A phenylalanine in a loop between helices is the landmark of this site on a DUF2805 domain-containing protein from Flavobacterium. The binder is a nanobody, numbered sequentially rather than by an antibody scheme. All structures and binding effects here are computed, not measured.

Target: MRKSKRPEISSAQTARVKKLALEERNPFEAIKKEFGFSEQEIIEIMKTLLKPDPFEVWRKKAVAAKPKPKAPKIDDFDEDLDGKYYIKNKF

Starting design: DVQLVESGGGLVQPGGSLRLSCAASESNWASSNNAWYRQGPGEQRELVAVIAKNGGTLYADSVKGRFTISRDNAKNMVYLLMSNLRPEDTAVYYCNRLSSEPWGQGTQVTVSS

Predicted complex (target, then binder):
């Protein structure tokens, strides 16, 4: 029997994407590395794969888990920039 | 802007099959992360199937096992084979890259006895 069988792996890839999304500390990077999806594409896919409430829980967790950018010394804070607000022009 | 033309829709009885096609004006479009969407009467557009750059496919639960997304990179075409159609599959079907605009006019699929 010479015919090789290459089963469609779509259900396995769906399960793999869900596993990475739900179990990895940094799901966007993990899925991007393995599948090449962008963050927006991952969000759209997960919105399809999850019901609305679990999706929102996942989205908030995934966004919060992204690596923090390097903390720049951008003016540190605008603590000295608050002038006084005028209460009224006449009073 | 990419021009997208969906085709292959029509009126079909429950249990029937249709094959939708997607053509794009931009060359090498079909090798991207591509998807089919649908919008039923009075409903929001929903993602139905995805074909990734690496060839992997993903499906909404409502169509898993009945629909097959595929592509032909040489012809720059993406396809959706729909089998065992049901009335709930009645919608306008659109193709696009994931998370992308603009949209084509879509192709109407109506499943009715």
């Amino acid at each position: 029997m010479r015919k090789s069988k290459r089963p469609e792996i779509s259900s396995a890839q769906t399960a793999r994407v869900k596993k990475l999304a739900l179990e990895e500390r940094n799901p966007f990077e993990a899925i991007k590395k393995e599948f090449g999806f962008s963050e927006q594409e991952i969000i759209e896919i997960m919105k399809t794969l999850l019901k609305p409430d679990p999706f929102e829980v996942w989205r908030k967790k995934a966004v919060a888990a992204k690596p923090k950018p390097k903390a720049p010394k951008i003016d540190d804070f605008d603590e000295d920039l608050d002038g006084k607000y005028y209460i009224k022009n006449k009073f | 802007d990419v021009q997208l033309v969906e085709s292959g829709g029509g009126l079909v009885q429950p249990g029937g099959s249709l094959r939708l096609s997607c053509a794009a004006s931009e060359s090498n479009w079909a090798s991207s992360n591509n998807a089919w969407y649908r919008q039923g009467p009075g409903e929001q557009r929903e993602l139905v199937a995805v074909i990734a750059k690496n060839g992997g496919t993903l499906y909404a639960d409502s169509v898993k096992g009945r629909f097959t997304i595929s592509r032909d990179n040489a012809k720059n075409m993406v396809y959706l084979l729909m089998s065992n159609l049901r009335p709930e599959d009645t919608a306008v079907y659109y193709c696009n890259r994931l998370s992308s605009e603009p949209w084509g006019q879509g192709t109407q699929v109506t499943v009715s006895s």

The landmark is target Phe37, initially surrounded by the binder's Asn33, Val50, Ala52, Leu58 and Leu98. Along the following target helix, binder Tyr37 and Ser99 hydrogen-bond to Glu44, while binder Leu47 rests against Glu44, Ile45 and Thr48. Every edit is made to the binder's best version so far, the working design.

## Variant 1: L58I

When L58I is introduced in CDR2, the predicted complex is much tighter. Leucine touches target Thr14, Phe37 and Ile45; isoleucine keeps these and adds Val17 and Leu49. The two side chains are equally large, so branching nearer the backbone probably suits the shape of this hydrophobic patch. This variant becomes the working design.

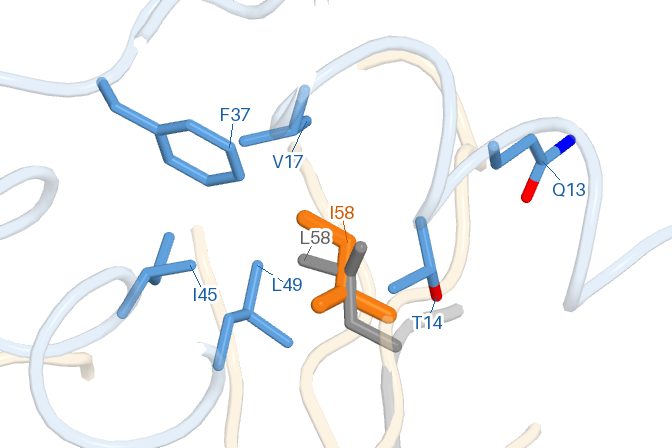
L58I amid target Gln13, Thr14, Val17, Phe37, Ile45 and Leu49, with the old side chain gray, the new one orange and target residues blue. These views use one predicted model apiece and draw its polar contacts as dashes; only those that persist from model to model count as bonds in the text.

## Variant 2: N33F

For N33F in CDR1, predicted binding is sharply down. Asparagine lies against target Phe37 and Glu41, hydrogen-bonding to Glu41 and the Gly36 backbone. A phenyl ring cannot supply those bonds, a plausible cause, though the variant has no reliable placement to inspect.

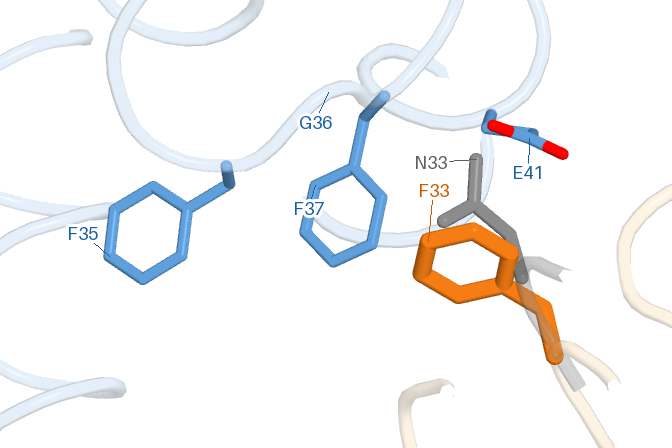
N33F beside target Phe35, Gly36, Phe37 and Glu41.

## Variant 3: Y59W

Benchmarked against the working design, Y59W in CDR2 ranks lower for predicted binding. Tryptophan retains tyrosine's contact with target Ser10 and its backbone hydrogen bond to Thr14. Elsewhere, binder Asn54 loses its bond to the target's Glu34 backbone, so the larger ring may shift the loop.

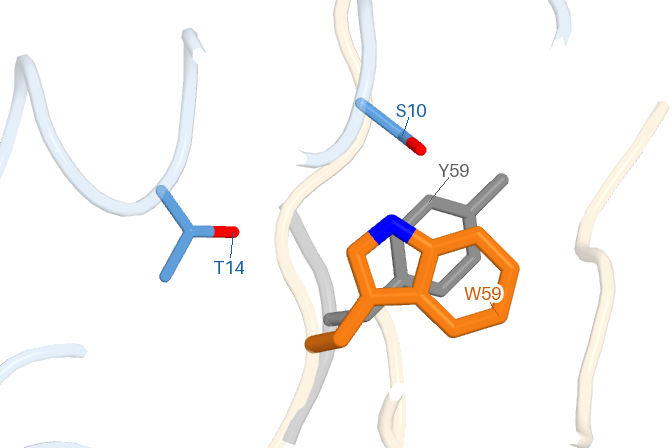
Y59W with target Ser10 and Thr14.

## Variant 4: G56L and L98P

Under G56L and L98P, modelled affinity moves steeply downward. Gly56 in CDR2 only grazes target Gln13, whereas Leu98 in CDR3 nestles against target Phe37, Glu41 and Ile45. No dependable pose emerges. Replacing glycine and introducing proline both restrict the backbone, and either could be responsible.

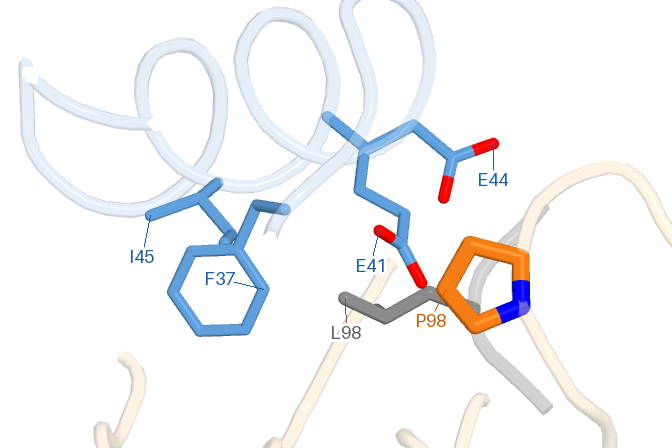
L98P near target Phe37, Glu41, Glu44 and Ile45.

## Variant 5: N33L

The complex bearing N33L is predicted to be far looser than with the working design. The binder docks differently, with Leu33 against target Glu41, Glu44 and Ile45. Leucine is close to asparagine in shape, which suggests that the missing amide matters more than bulk.

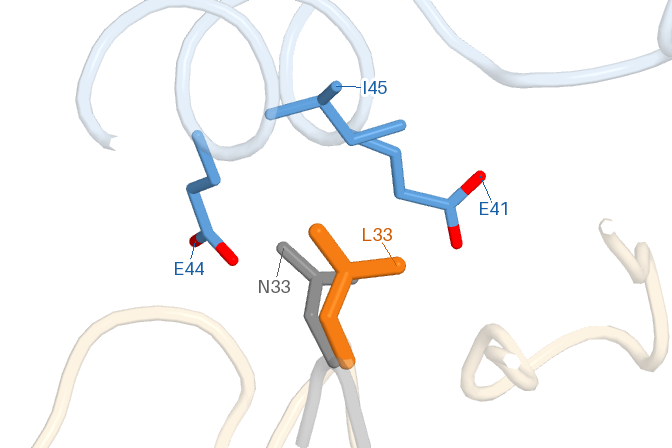
N33L with target Glu41, Glu44 and Ile45, the old binder superimposed on the new pose.

## Variant 6: L98F

With L98F, the modelled complex is much weaker, and its arrangement is uncertain. Phenylalanine is hydrophobic like leucine, but its broad, rigid ring may not fit the space among target Phe37, Glu41 and Ile45.

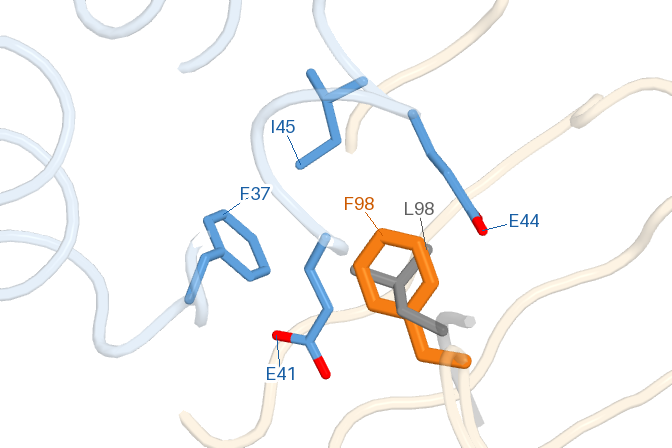
L98F near target Phe37, Glu41, Glu44 and Ile45.

## Variant 7: N33R and G55I

The prediction for N33R with G55I is that binding is far down. Arginine could in principle pair with target Glu41, but is much longer than asparagine. Isoleucine adds bulk to CDR2 where Gly55 just brushes target Gln13. No trustworthy pose results, and the effects cannot be separated.

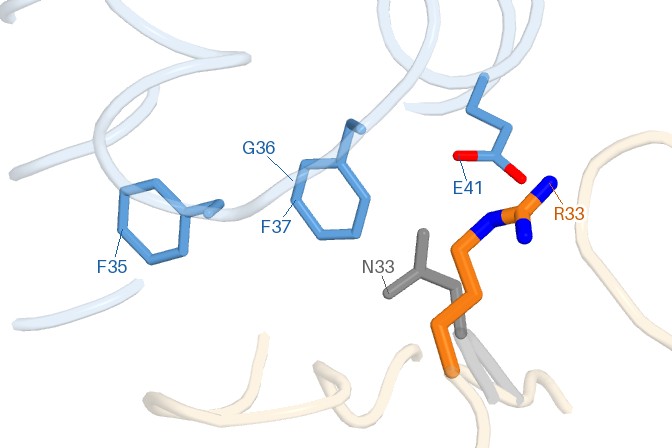
N33R overlaid on the working design's pose, beside target Phe35, Gly36, Phe37 and Glu41.

## Variant 8: A52V and L98F

Against the working design, A52V with L98F ranks far lower for predicted binding. Ala52 in CDR2 and Leu98 both touch target Phe37, and enlarging them leaves the docking unresolved. L98F alone already does this, so we learn little about valine.

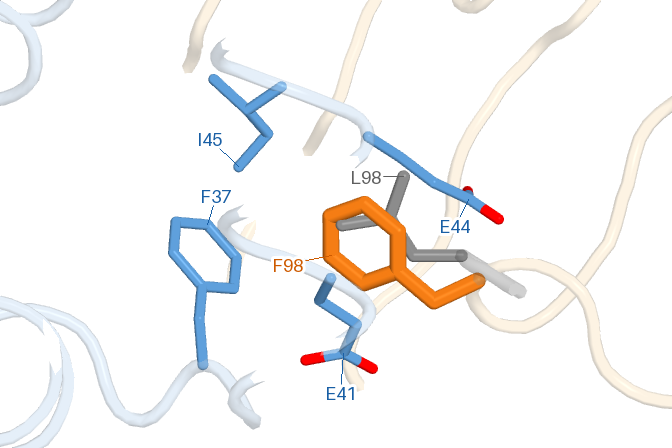
L98F in this paired variant, near target Phe37, Glu41, Glu44 and Ile45.

## Variant 9: N33M

Under N33M, expected affinity drops sharply. Methionine touches target Phe37, Glu41 and Ile45 in an altered pose, without asparagine's hydrogen bonds. Flexible hydrophobic contact apparently cannot replace them.

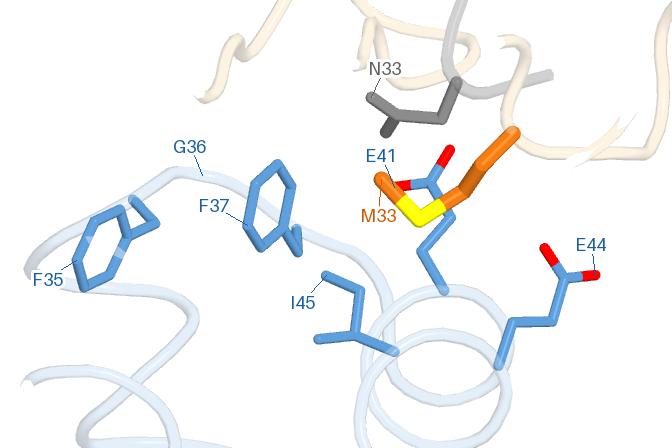
N33M with target Phe35, Gly36, Phe37, Glu41, Glu44 and Ile45.

## Variant 10: Y59S and L98T

The binder bearing Y59S and L98T is predicted to form a far looser complex than the working design. Serine removes the ring beside target Ser10, and threonine offers target Phe37 and Ile45 less hydrophobic surface. Either loss could matter; the pose is too uncertain to say.

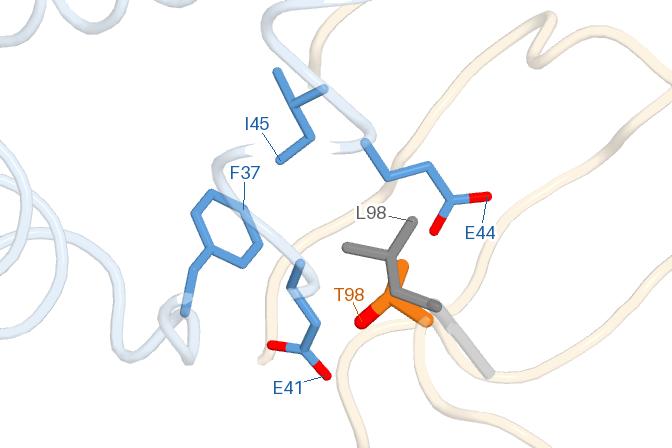
L98T overlaid on the working design's pose, near target Phe37, Glu41, Glu44 and Ile45.

## Variant 11: N33S and L98E

When N33S and L98E are introduced, the computed complex is much weaker, with no convincing pose. Serine may be too short for asparagine's bonds, while glutamate would bring negative charge to a largely hydrophobic spot beside target Glu41. Neither edit is tested alone.

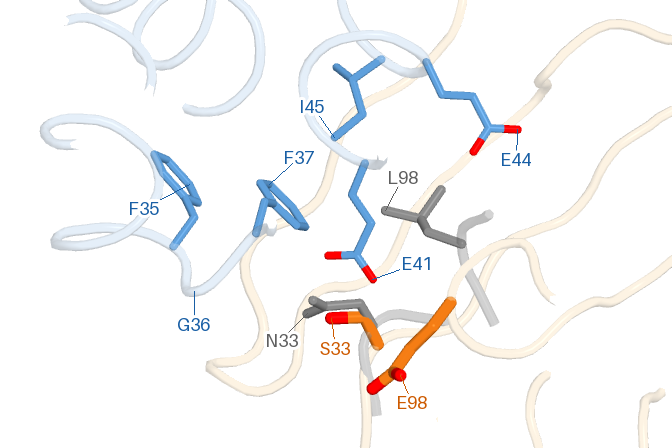
N33S and L98E overlaid on the working design's pose, with target Phe35, Gly36, Phe37, Glu41, Glu44 and Ile45.

## Variant 12: W29F and T57L

For W29F with T57L, predicted binding is down. Neither residue at CDR1 position 29 holds a lasting target contact. In CDR2, Leu57 keeps threonine's backbone hydrogen bond to target Gln13 and gains contact with Ser10. Meanwhile, binder Asn33 loses its bond to the target's Gly36 backbone, which may contribute.

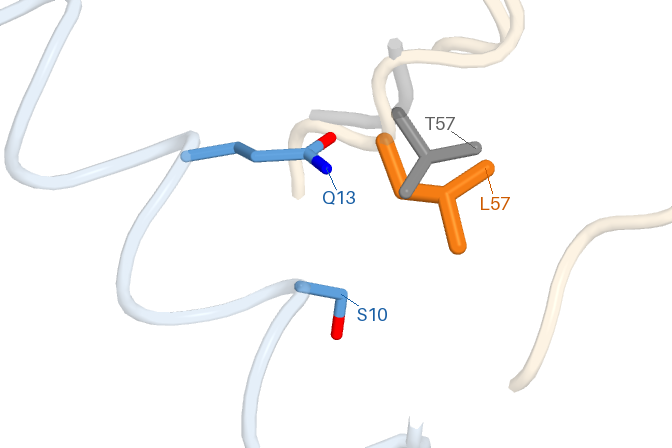
T57L with target Ser10 and Gln13.

## Variant 13: N33G

Compared with the working design, N33G ranks far lower for predicted binding and cannot be placed reliably. Glycine adds no bulk, so crowding cannot explain every loss at this position. The missing asparagine amide is the likelier common cause.

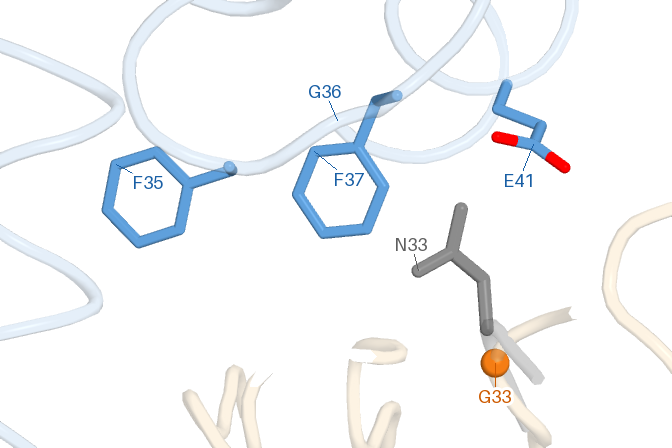
N33G overlaid on the working design's pose, beside target Phe35, Gly36, Phe37 and Glu41.

## Variant 14: A30S and S32G

Under A30S and S32G, modelled affinity moves upward. Neither CDR1 position touches the target consistently before or after, so contacts do not explain the gain. The pair might alter how the loop presents binder Asn33, but neither edit can be credited individually. Both join L58I in the working design.

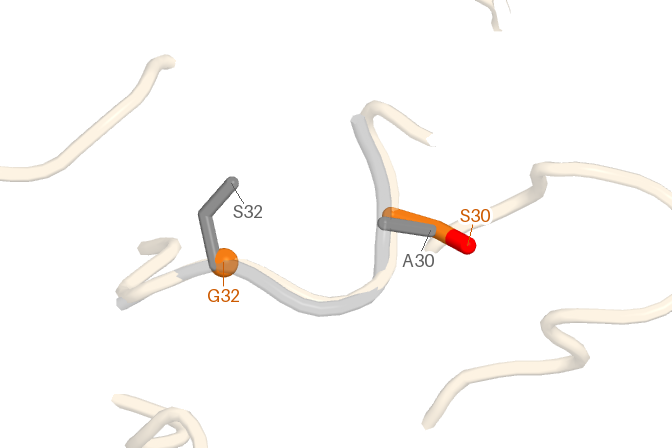
A30S and S32G, with no target residue close enough to draw.

## Variant 15: T57L

The complex bearing T57L is predicted to be far looser than with the updated working design. Thr57 now only skims target Ser10, Gln13 and Thr14, while leucine settles against Ser10. A larger hydrophobic group may suit this polar edge poorly, although the contacts hardly explain so large a loss.

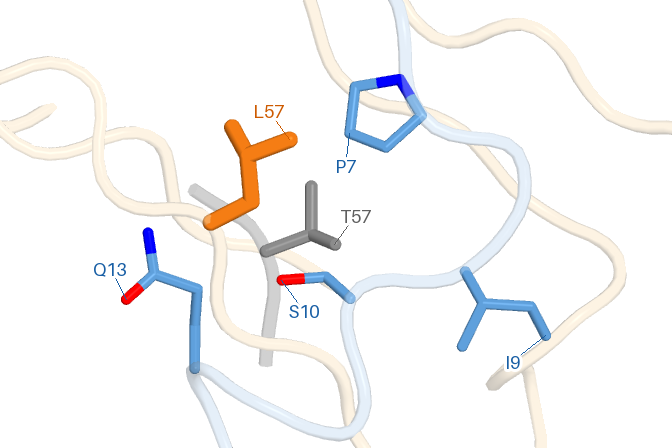
T57L near target Pro7, Ile9, Ser10 and Gln13.

## Variant 16: W29F and T57L

When W29F and T57L are introduced together on this background, the predicted complex is much weaker. Position 29 still has no persistent target contact. Leu57 touches target Ser10 and makes a backbone hydrogen bond to Gln13, yet neither these contacts nor W29F make up for the loss seen with T57L alone.

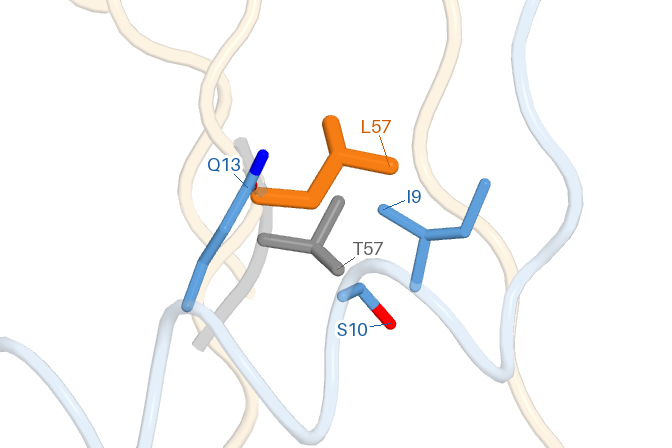
T57L in this paired variant, with target Ile9, Ser10 and Gln13.

## What the target asks of a binder

The best design is variant 14, carrying A30S, S32G and L58I. It is predicted to bind far better than the start, with a confidently modelled interface.

Final design: DVQLVESGGGLVQPGGSLRLSCAASESNWSSGNNAWYRQGPGEQRELVAVIAKNGGTIYADSVKGRFTISRDNAKNMVYLLMSNLRPEDTAVYYCNRLSSEPWGQGTQVTVSS

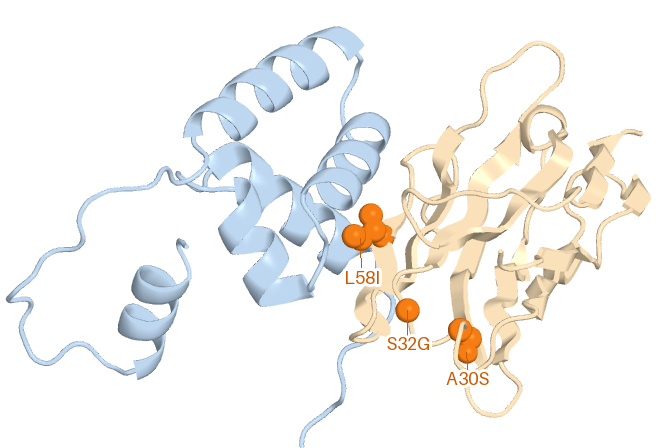
The final complex, with the target pale blue, the binder pale orange and side chains differing from the start as orange spheres.

The predictions favor closely fitted aliphatic side chains around target Phe37 and Ile45: isoleucine at binder position 58, reaching target Val17 and Leu49, and leucine at 98. Binder Leu47, Val50 and Ala52 complete this surface, though none is varied alone.

The polar part of the site favors asparagine at binder position 33, hydrogen-bonded to target Glu41. Binder Tyr37 and Ser99 bond to target Glu44, Asn54 to the target's Glu34 backbone, and the Tyr59 backbone to target Thr14. Away from direct contact, binder Ser30 and Gly32 are favored as a pair.

On the binder, the predictions argue against hydrophobic residues or glycine at 33, phenylalanine at 98, tryptophan at 59 and leucine at 57. Extra bulk is not rewarded here; the models prefer a better-shaped hydrophobic fit that leaves the surrounding hydrogen bonds in place.